Q: The target is a BolA family transcriptional regulator from Alphaproteobacteria: MNESTIYKKLNNFFEPEHLQVINDSEKHRGHAGSPNTGNSHFSIVIKSKRLCSINKVASQRLIYNVLKDEMKNSIHALSIKILT
The starting antibody Fv, numbered sequentially along each chain, is: VH: EVQLVQSGAEVKKPGESLKISCKGSGYSATEGSIGWVRQMPGKGLEWMGIIIPILGVSRYSPSFQGQVTISADKSITTAYLQWSSLKASDTAMYYCARLNQTKRKLTIYWGQGTLVTVSS VL: DIVMTQTPLSSPVTLGQPASISCRSSQSPDDDDAYLFLSWLQQRPGQPPRLLIYKASTRASGVPDRFSGSGAGTDFTLKISRVEAEDVGVYYCMQTLFYQATFGGGTKVEIK

Predicted complex (target, then binder):
Amino acid sequence: MNESTIYKKLNNFFEPEHLQVINDSEKHRGHAGSPNTGNSHFSIVIKSKRLCSINKVASQRLIYNVLKDEMKNSIHALSIKILT
Amino acid sequence: EVQLVQSGAEVKKPGESLKISCKGSGYSATEGSIGWVRQMPGKGLEWMGIIIPILGVSRYSPSFQGQVTISADKSITTAYLQWSSLKASDTAMYYCARLNQTKRKLTIYWGQGTLVTVSS
Amino acid sequence: DIVMTQTPLSSPVTLGQPASISCRSSQSPDDDDAYLFLSWLQQRPGQPPRLLIYKASTRASGVPDRFSGSGAGTDFTLKISRVEAEDVGVYYCMQTLFYQATFGGGTKVEIK
Repeated sequence: MNESTIYKKLNNFFEPEHLQVINDSEKHRGHAGSPNTGNSHFSIVIKSKRLCSINKVASQRLIYNVLKDEMKNSIHALSIKILT
Repeated sequence: EVQLVQSGAEVKKPGESLKISCKGSGYSATEGSIGWVRQMPGKGLEWMGIIIPILGVSRYSPSFQGQVTISADKSITTAYLQWSSLKASDTAMYYCARLNQTKRKLTIYWGQGTLVTVSS
Repeated sequence: DIVMTQTPLSSPVTLGQPASISCRSSQSPDDDDAYLFLSWLQQRPGQPPRLLIYKASTRASGVPDRFSGSGAGTDFTLKISRVEAEDVGVYYCMQTLFYQATFGGGTKVEIK
């Protein structure tokens, strides 16, 4: 399941103080360009010391890189909220 | 210290509306995700749903989808559980809970409970 | 949907003796690391629930050593090595994933 994979990768890399992984795929089912897999759209709320010390663009790039396999193979869209 | 304080016990009749509250303190409101749990008399715990105020999102357990509304105030410090038309089967204890996950630790903070009694 | 099944439903125990509670899930939330999402709660009479164990075997802060958890995949166990009077209550396994939780049906521990 993508939620557990996303959770494990982010938790291992960032060791976050707060992490939520929300599956939004049902909200986007049937939209143009959306896969109907139930695993394509996710929202992340994360707080991590590693992310607090860098700018938002760099933070998003780092998160995308940690999840690069998932972004390549299954995730269609990823919304990220970084807490400071 | 983290605290969740719920509104007081309610005695209602079927068909009436109700909104109960859970006010959180001792943590950053932007990190405050509040879940609701039902416990019917003599029964176990049932997850109802959660609000993630920083995202403006509520998610519901399937059996509670469309049965209740979970919301928060603008300050995102208070979460609400709301019924538009109560049934006798809504008689239960209702708990709010905050899950706080860190890199190595899970903590759960619980409200004291709100007893809701619905009877003719 | 995932169903969490606990056994026994009731566990009357002589003071100072061990108790063992089983939890089985209808499906694993993760192929390799289901334990990450498995927790145990204690609910004493008249009180809110309390987190005892998370990640299947890690004790929460302030939880005595007599509580231990184990298991993997779909089968998990909570053990109380020597039951004390304060351990009376109902114990729930809980799977927390995707901001959803699923509870087991509960096991009542009481002193006989």

A: All structures and outcomes here are computed predictions, untested by experiment.

Q: Which better describes the heavy T102Y variant: a stronger binder than the starting baseline, or a weaker one?

A: A weaker one, by prediction. Heavy T102, in CDR-H3, rests against target strand residue E17. With tyrosine, no reliable pose emerges, so the cause is uncertain.

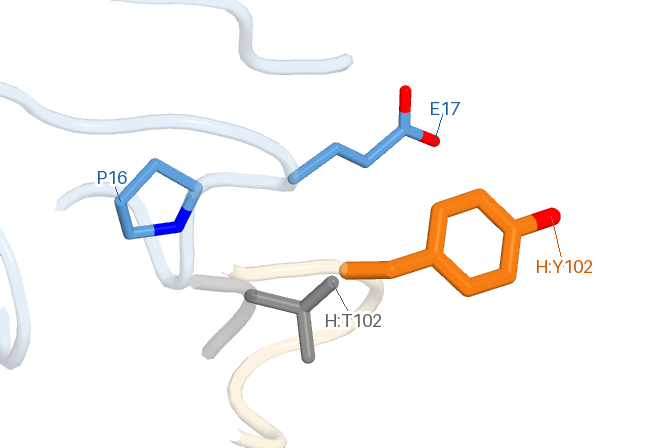
Heavy T102Y, with the old side chain gray, the new one orange, and target P16 and E17 blue. In every panel, a dashed line is a polar contact in that particular model; a bond that most other predictions lack is treated as absent in the text.

Q: Is the interaction likely to be reinforced by light Y99L?

A: No, likely undermined. This CDR-L3 tyrosine lies against target I22, and the leucine variant cannot be placed with confidence. Hydrophobicity alone may not replace the ring and its hydroxyl.

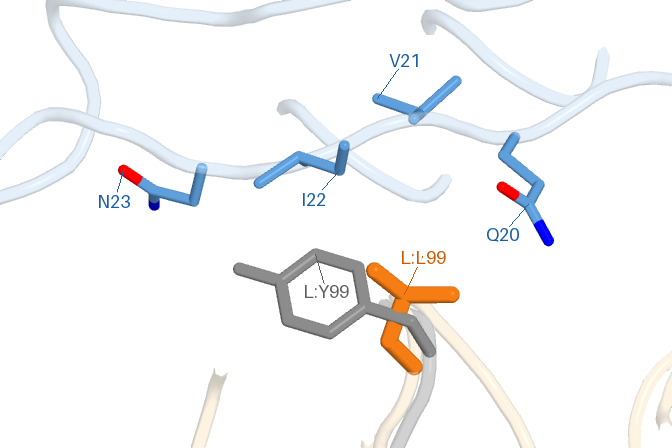
Light Y99L with target Q20, V21, I22 and N23.

Q: In which direction does heavy Q101L shift affinity?

A: Neither; affinity is likely about unchanged, and the baseline stays. The CDR-H3 glutamine touches target Y7 and forms a backbone-to-backbone hydrogen bond with target H18. Leucine still touches Y7 and trades the H18 bond for a backbone hydrogen bond with Y7, suggesting that the side-chain amide is dispensable.

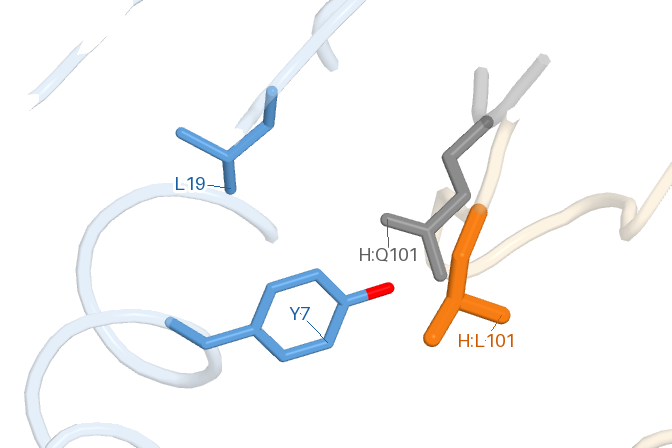
Heavy Q101L with target Y7 and L19.

Q: True or false: heavy S33I strengthens binding.

A: False; predicted binding gets weaker. The CDR-H1 serine hydrogen-bonds to target strand residue Q20. Isoleucine is bulkier and has no hydroxyl, which may be the problem, though its pose is too uncertain to tell.

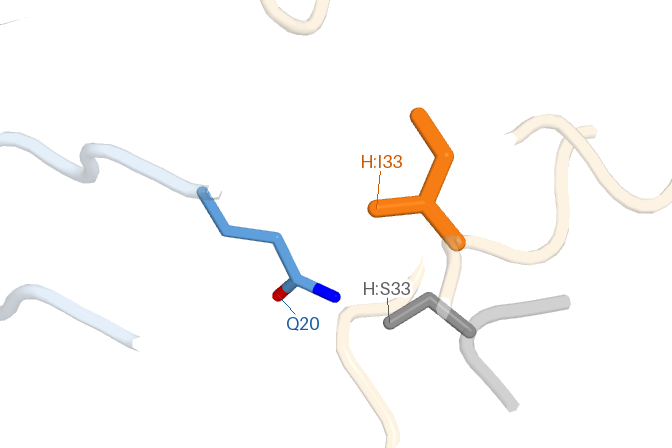
Heavy S33I with target Q20.

Q: True or false: with heavy T102N and light D30Q, the antibody no longer binds as well as the baseline.

A: True, it is expected to bind less well. In the baseline, heavy T102 meets target E17, while light D30, in CDR-L1, hydrogen-bonds to S4 and forms a salt bridge with K8 on a target helix. Glutamine lacks the charge for that bridge, but there is no dependable pose, and neither change can be blamed alone.

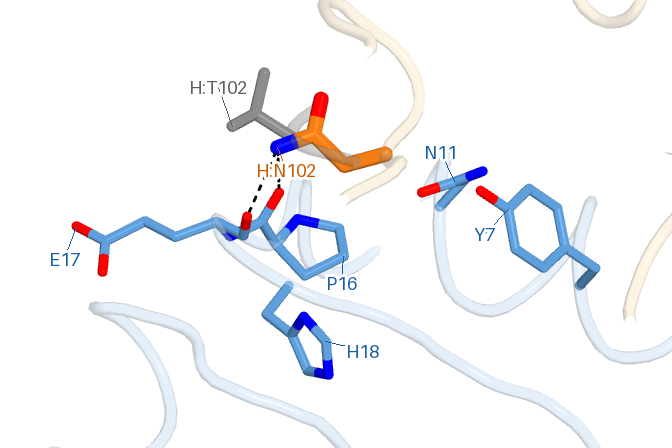
Heavy T102N with target Y7, N11, P16, E17 and H18.

Q: Do heavy S33F and light D33S undermine what the baseline does well?

A: Yes, they are predicted to. They remove the hydroxyl that bonds to target Q20 and a CDR-L1 charge that pairs with target K8. Either loss could matter, and the modelled complex is too uncertain to say more.

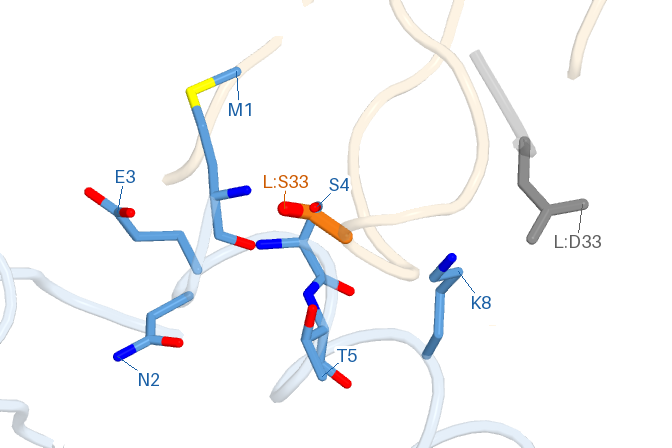
Light D33S, laid onto the earlier design's pose, with target residues including S4, T5 and K8.

Q: Is the light F98Y variant a stronger binder than the baseline, or a weaker one?

A: A weaker one, as modelled. The CDR-L3 phenylalanine sits against target helix residue E3. Tyrosine adds only a hydroxyl, so extra length or polarity may be unwelcome, but no trustworthy pose shows why.

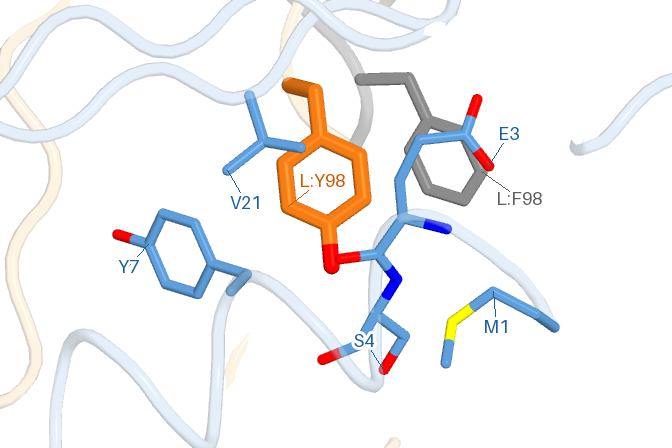
Light F98Y with target M1, E3, S4, Y7 and V21.

Q: Is light D33Y likely to reinforce the interaction?

A: No, it likely undermines it. The aspartate lies against target K8 and forms a salt bridge that neutral tyrosine cannot make. The variant has no clear placement, so blaming the lost charge is an inference.

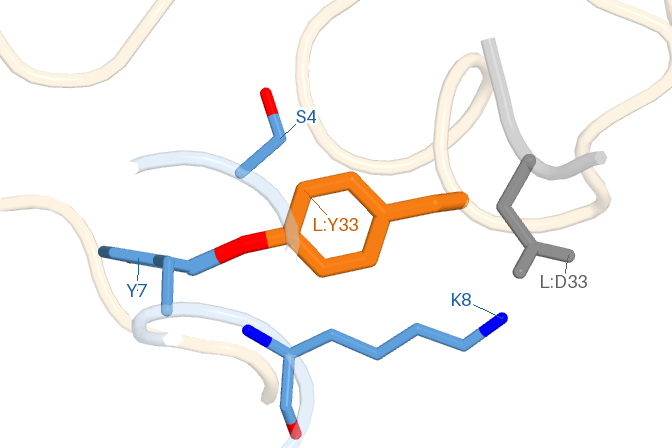
Light D33Y with target S4, Y7 and K8.

Q: Predict the direction in which heavy T30E and heavy K103I together shift affinity.

A: Upward; affinity likely rises greatly, and this becomes the baseline. In CDR-H1, heavy T30 only grazes target L83, whereas the longer glutamate settles against it. In CDR-H3, heavy K103 shares a backbone hydrogen bond with target P16; isoleucine instead nestles against target helix residues Y7 and N11, with a backbone hydrogen bond to N11. A compact nonpolar side chain may suit that surface, though this pair cannot apportion the credit.

Elsewhere, heavy I52 gains contact with target Q20, and heavy Q101 and R104 gain hydrogen bonds with target Y7 and E15, respectively. CDR-L1 gives up some packing on target S4 and K8.

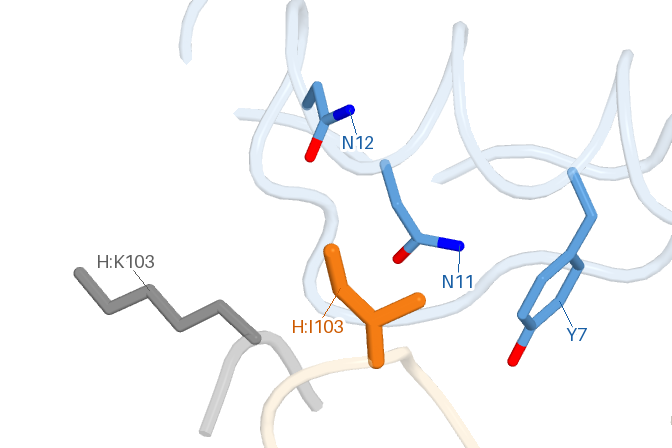
Heavy K103I, with the old binder laid onto the new pose, and target Y7, N11 and N12.

Q: True or false: light D33R with light Y99D strengthens binding.

A: False; computed binding gets much weaker. Arginine loses the salt bridge to target K8 and merely brushes target N12. Light D99 bonds to target Q20 but gives up tyrosine's hydrogen bond to target E3 and its packing against I22. Other contacts go too, including heavy I103 against target Y7. Both charge reversal and ring loss plausibly contribute.

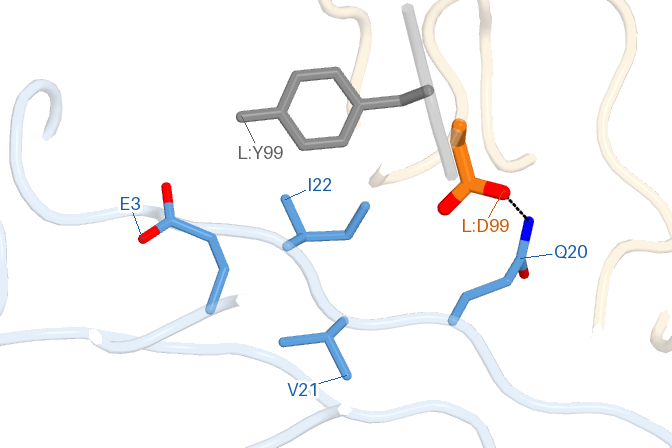
Light Y99D with target E3, Q20, V21 and I22.

Q: True or false: with heavy I54E and light D33Y, binding falls short of the baseline.

A: True, and by a large predicted margin. Heavy I54, in CDR-H2, leans on target strand residues V45 and K81, while light D33 pairs with target K8. No credible pose remains. A charge beside valine may be costly, but light D33Y is already unfavorable alone in the starting design, so the glutamate's share is unknown.

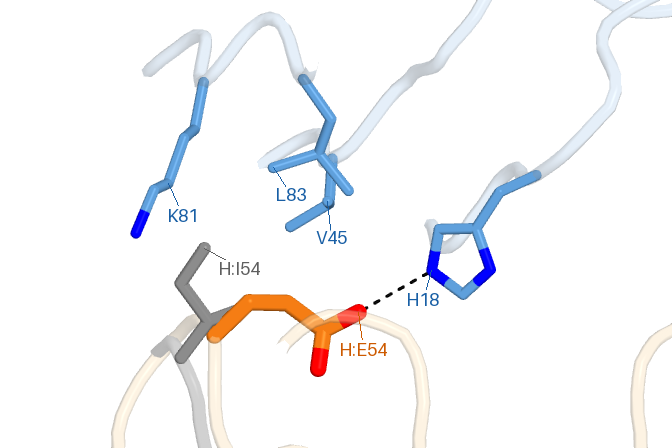
Heavy I54E with target H18, V45, K81 and L83.

Q: Does light F98L undermine what the baseline does well?

A: No, it is predicted to build on it, and the change is kept. Leucine touches target E3, S4 and Y7, just as phenylalanine does in the baseline, while light F37 loses contact with Y7. These contacts don't explain the gain; perhaps a smaller nonpolar side chain fits the helix more comfortably.

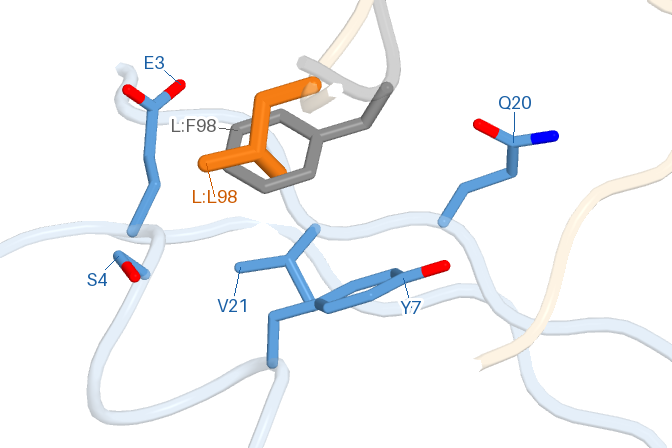
Light F98L with target E3, S4, Y7, Q20 and V21.

Q: Which better describes heavy E31L: a stronger binder than the baseline, or a weaker one?

A: A weaker one, by prediction. The CDR-H1 glutamate touches target H18 and forms a salt bridge with target K47. Leucine keeps H18 and adds target L83 but loses the bridge, and light Y99 loses a hydrogen bond to target Q20. The charge pair seems worth more than the extra packing.

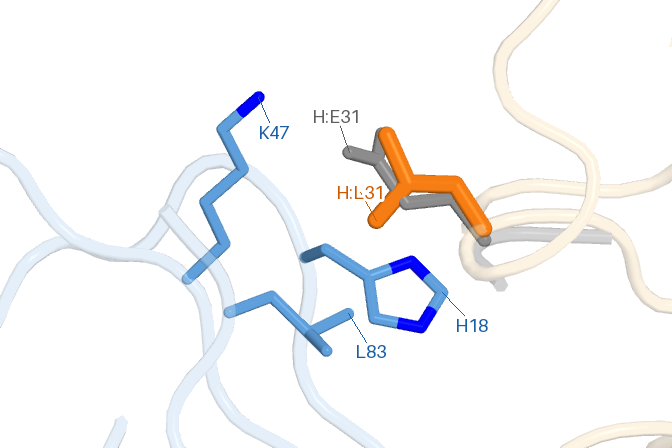
Heavy E31L with target H18, K47 and L83.

Q: Is the interaction likely to be reinforced by light L97F?

A: Yes, likely reinforced, making this the baseline. The CDR-L3 leucine has no consistent target contact at this stage, whereas phenylalanine reaches target S4 and Y7. The larger ring may fill a gap beside the helix, outweighing the packing lost between heavy I52 and target I22, and between light Y99 and target Q20.

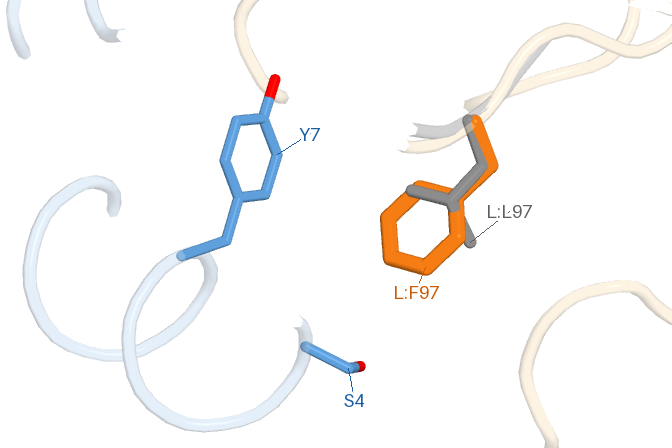
Light L97F with target S4 and Y7.

Q: Which way does heavy I103K shift affinity?

A: Downward; affinity likely drops sharply, so isoleucine stays. Lysine keeps the packing and backbone hydrogen bond with target N11 and adds a hydrogen bond to target N12. Other heavy-chain residues gain packing, while light Y99 loses its bond to target Q20. The contacts don't account for so large a drop, though partly burying a charge might. This reversal does show that heavy I103 matters in its own right.

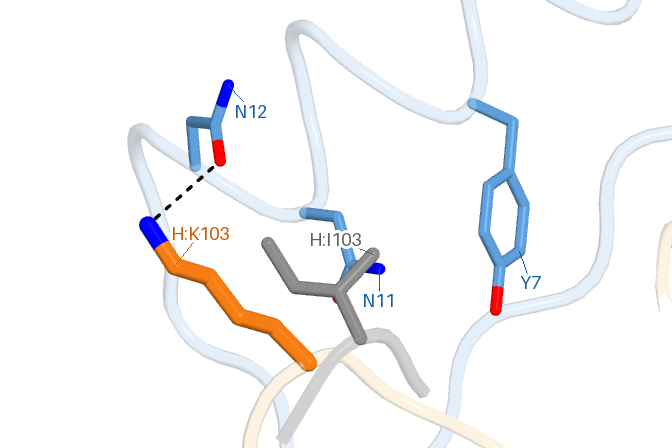
Heavy I103K with target Y7, N11 and N12.

Q: Which variant ranks best overall?

A: The one carrying heavy T30E, heavy K103I, light L97F and light F98L. It is predicted to bind far better than the start, with a confidently modelled interface.
Its sequence is: VH: EVQLVQSGAEVKKPGESLKISCKGSGYSAEEGSIGWVRQMPGKGLEWMGIIIPILGVSRYSPSFQGQVTISADKSITTAYLQWSSLKASDTAMYYCARLNQTIRKLTIYWGQGTLVTVSS VL: DIVMTQTPLSSPVTLGQPASISCRSSQSPDDDDAYLFLSWLQQRPGQPPRLLIYKASTRASGVPDRFSGSGAGTDFTLKISRVEAEDVGVYYCMQTFLYQATFGGGTKVEIK

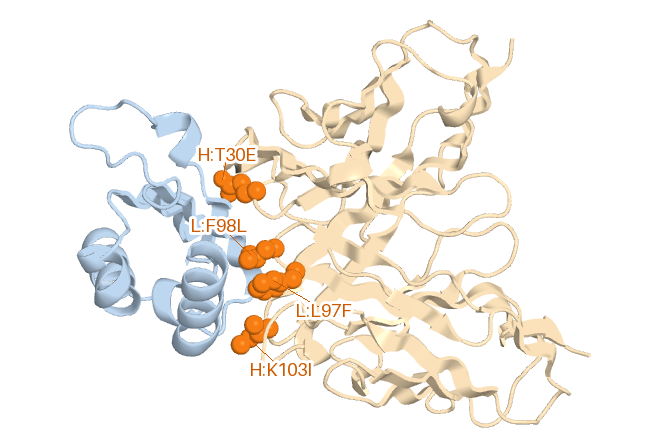
The final complex, with the target pale blue, the binder pale orange, and side chains that differ from the start as orange spheres.

Q: What does this target want from a binder?

A: Along the target helix bearing E3, S4, Y7 and N11, the predictions favor well-fitted nonpolar side chains: heavy I103, aromatic light F97 and the smaller light L98. On the target strands, they favor light Y99 against V21 and I22, a small hydrogen-bonding heavy S33 at Q20, and hydrophobic cover from heavy I52, I54, L55 and V57, although no variant isolates those CDR-H2 residues.

The favored design also pairs opposite charges: heavy E31 with target K47, light D33 with target K8, and heavy R59 with target E3. Heavy E30 meets target L83, but its separate contribution is unknown, and heavy position 101 tolerates leucine in the starting design.

The predictions argue against lysine at heavy 103, removing the acids at heavy 31 or light 33, adding bulk at heavy 33 or 102, tyrosine at light 98, and giving up the tyrosine at light 99.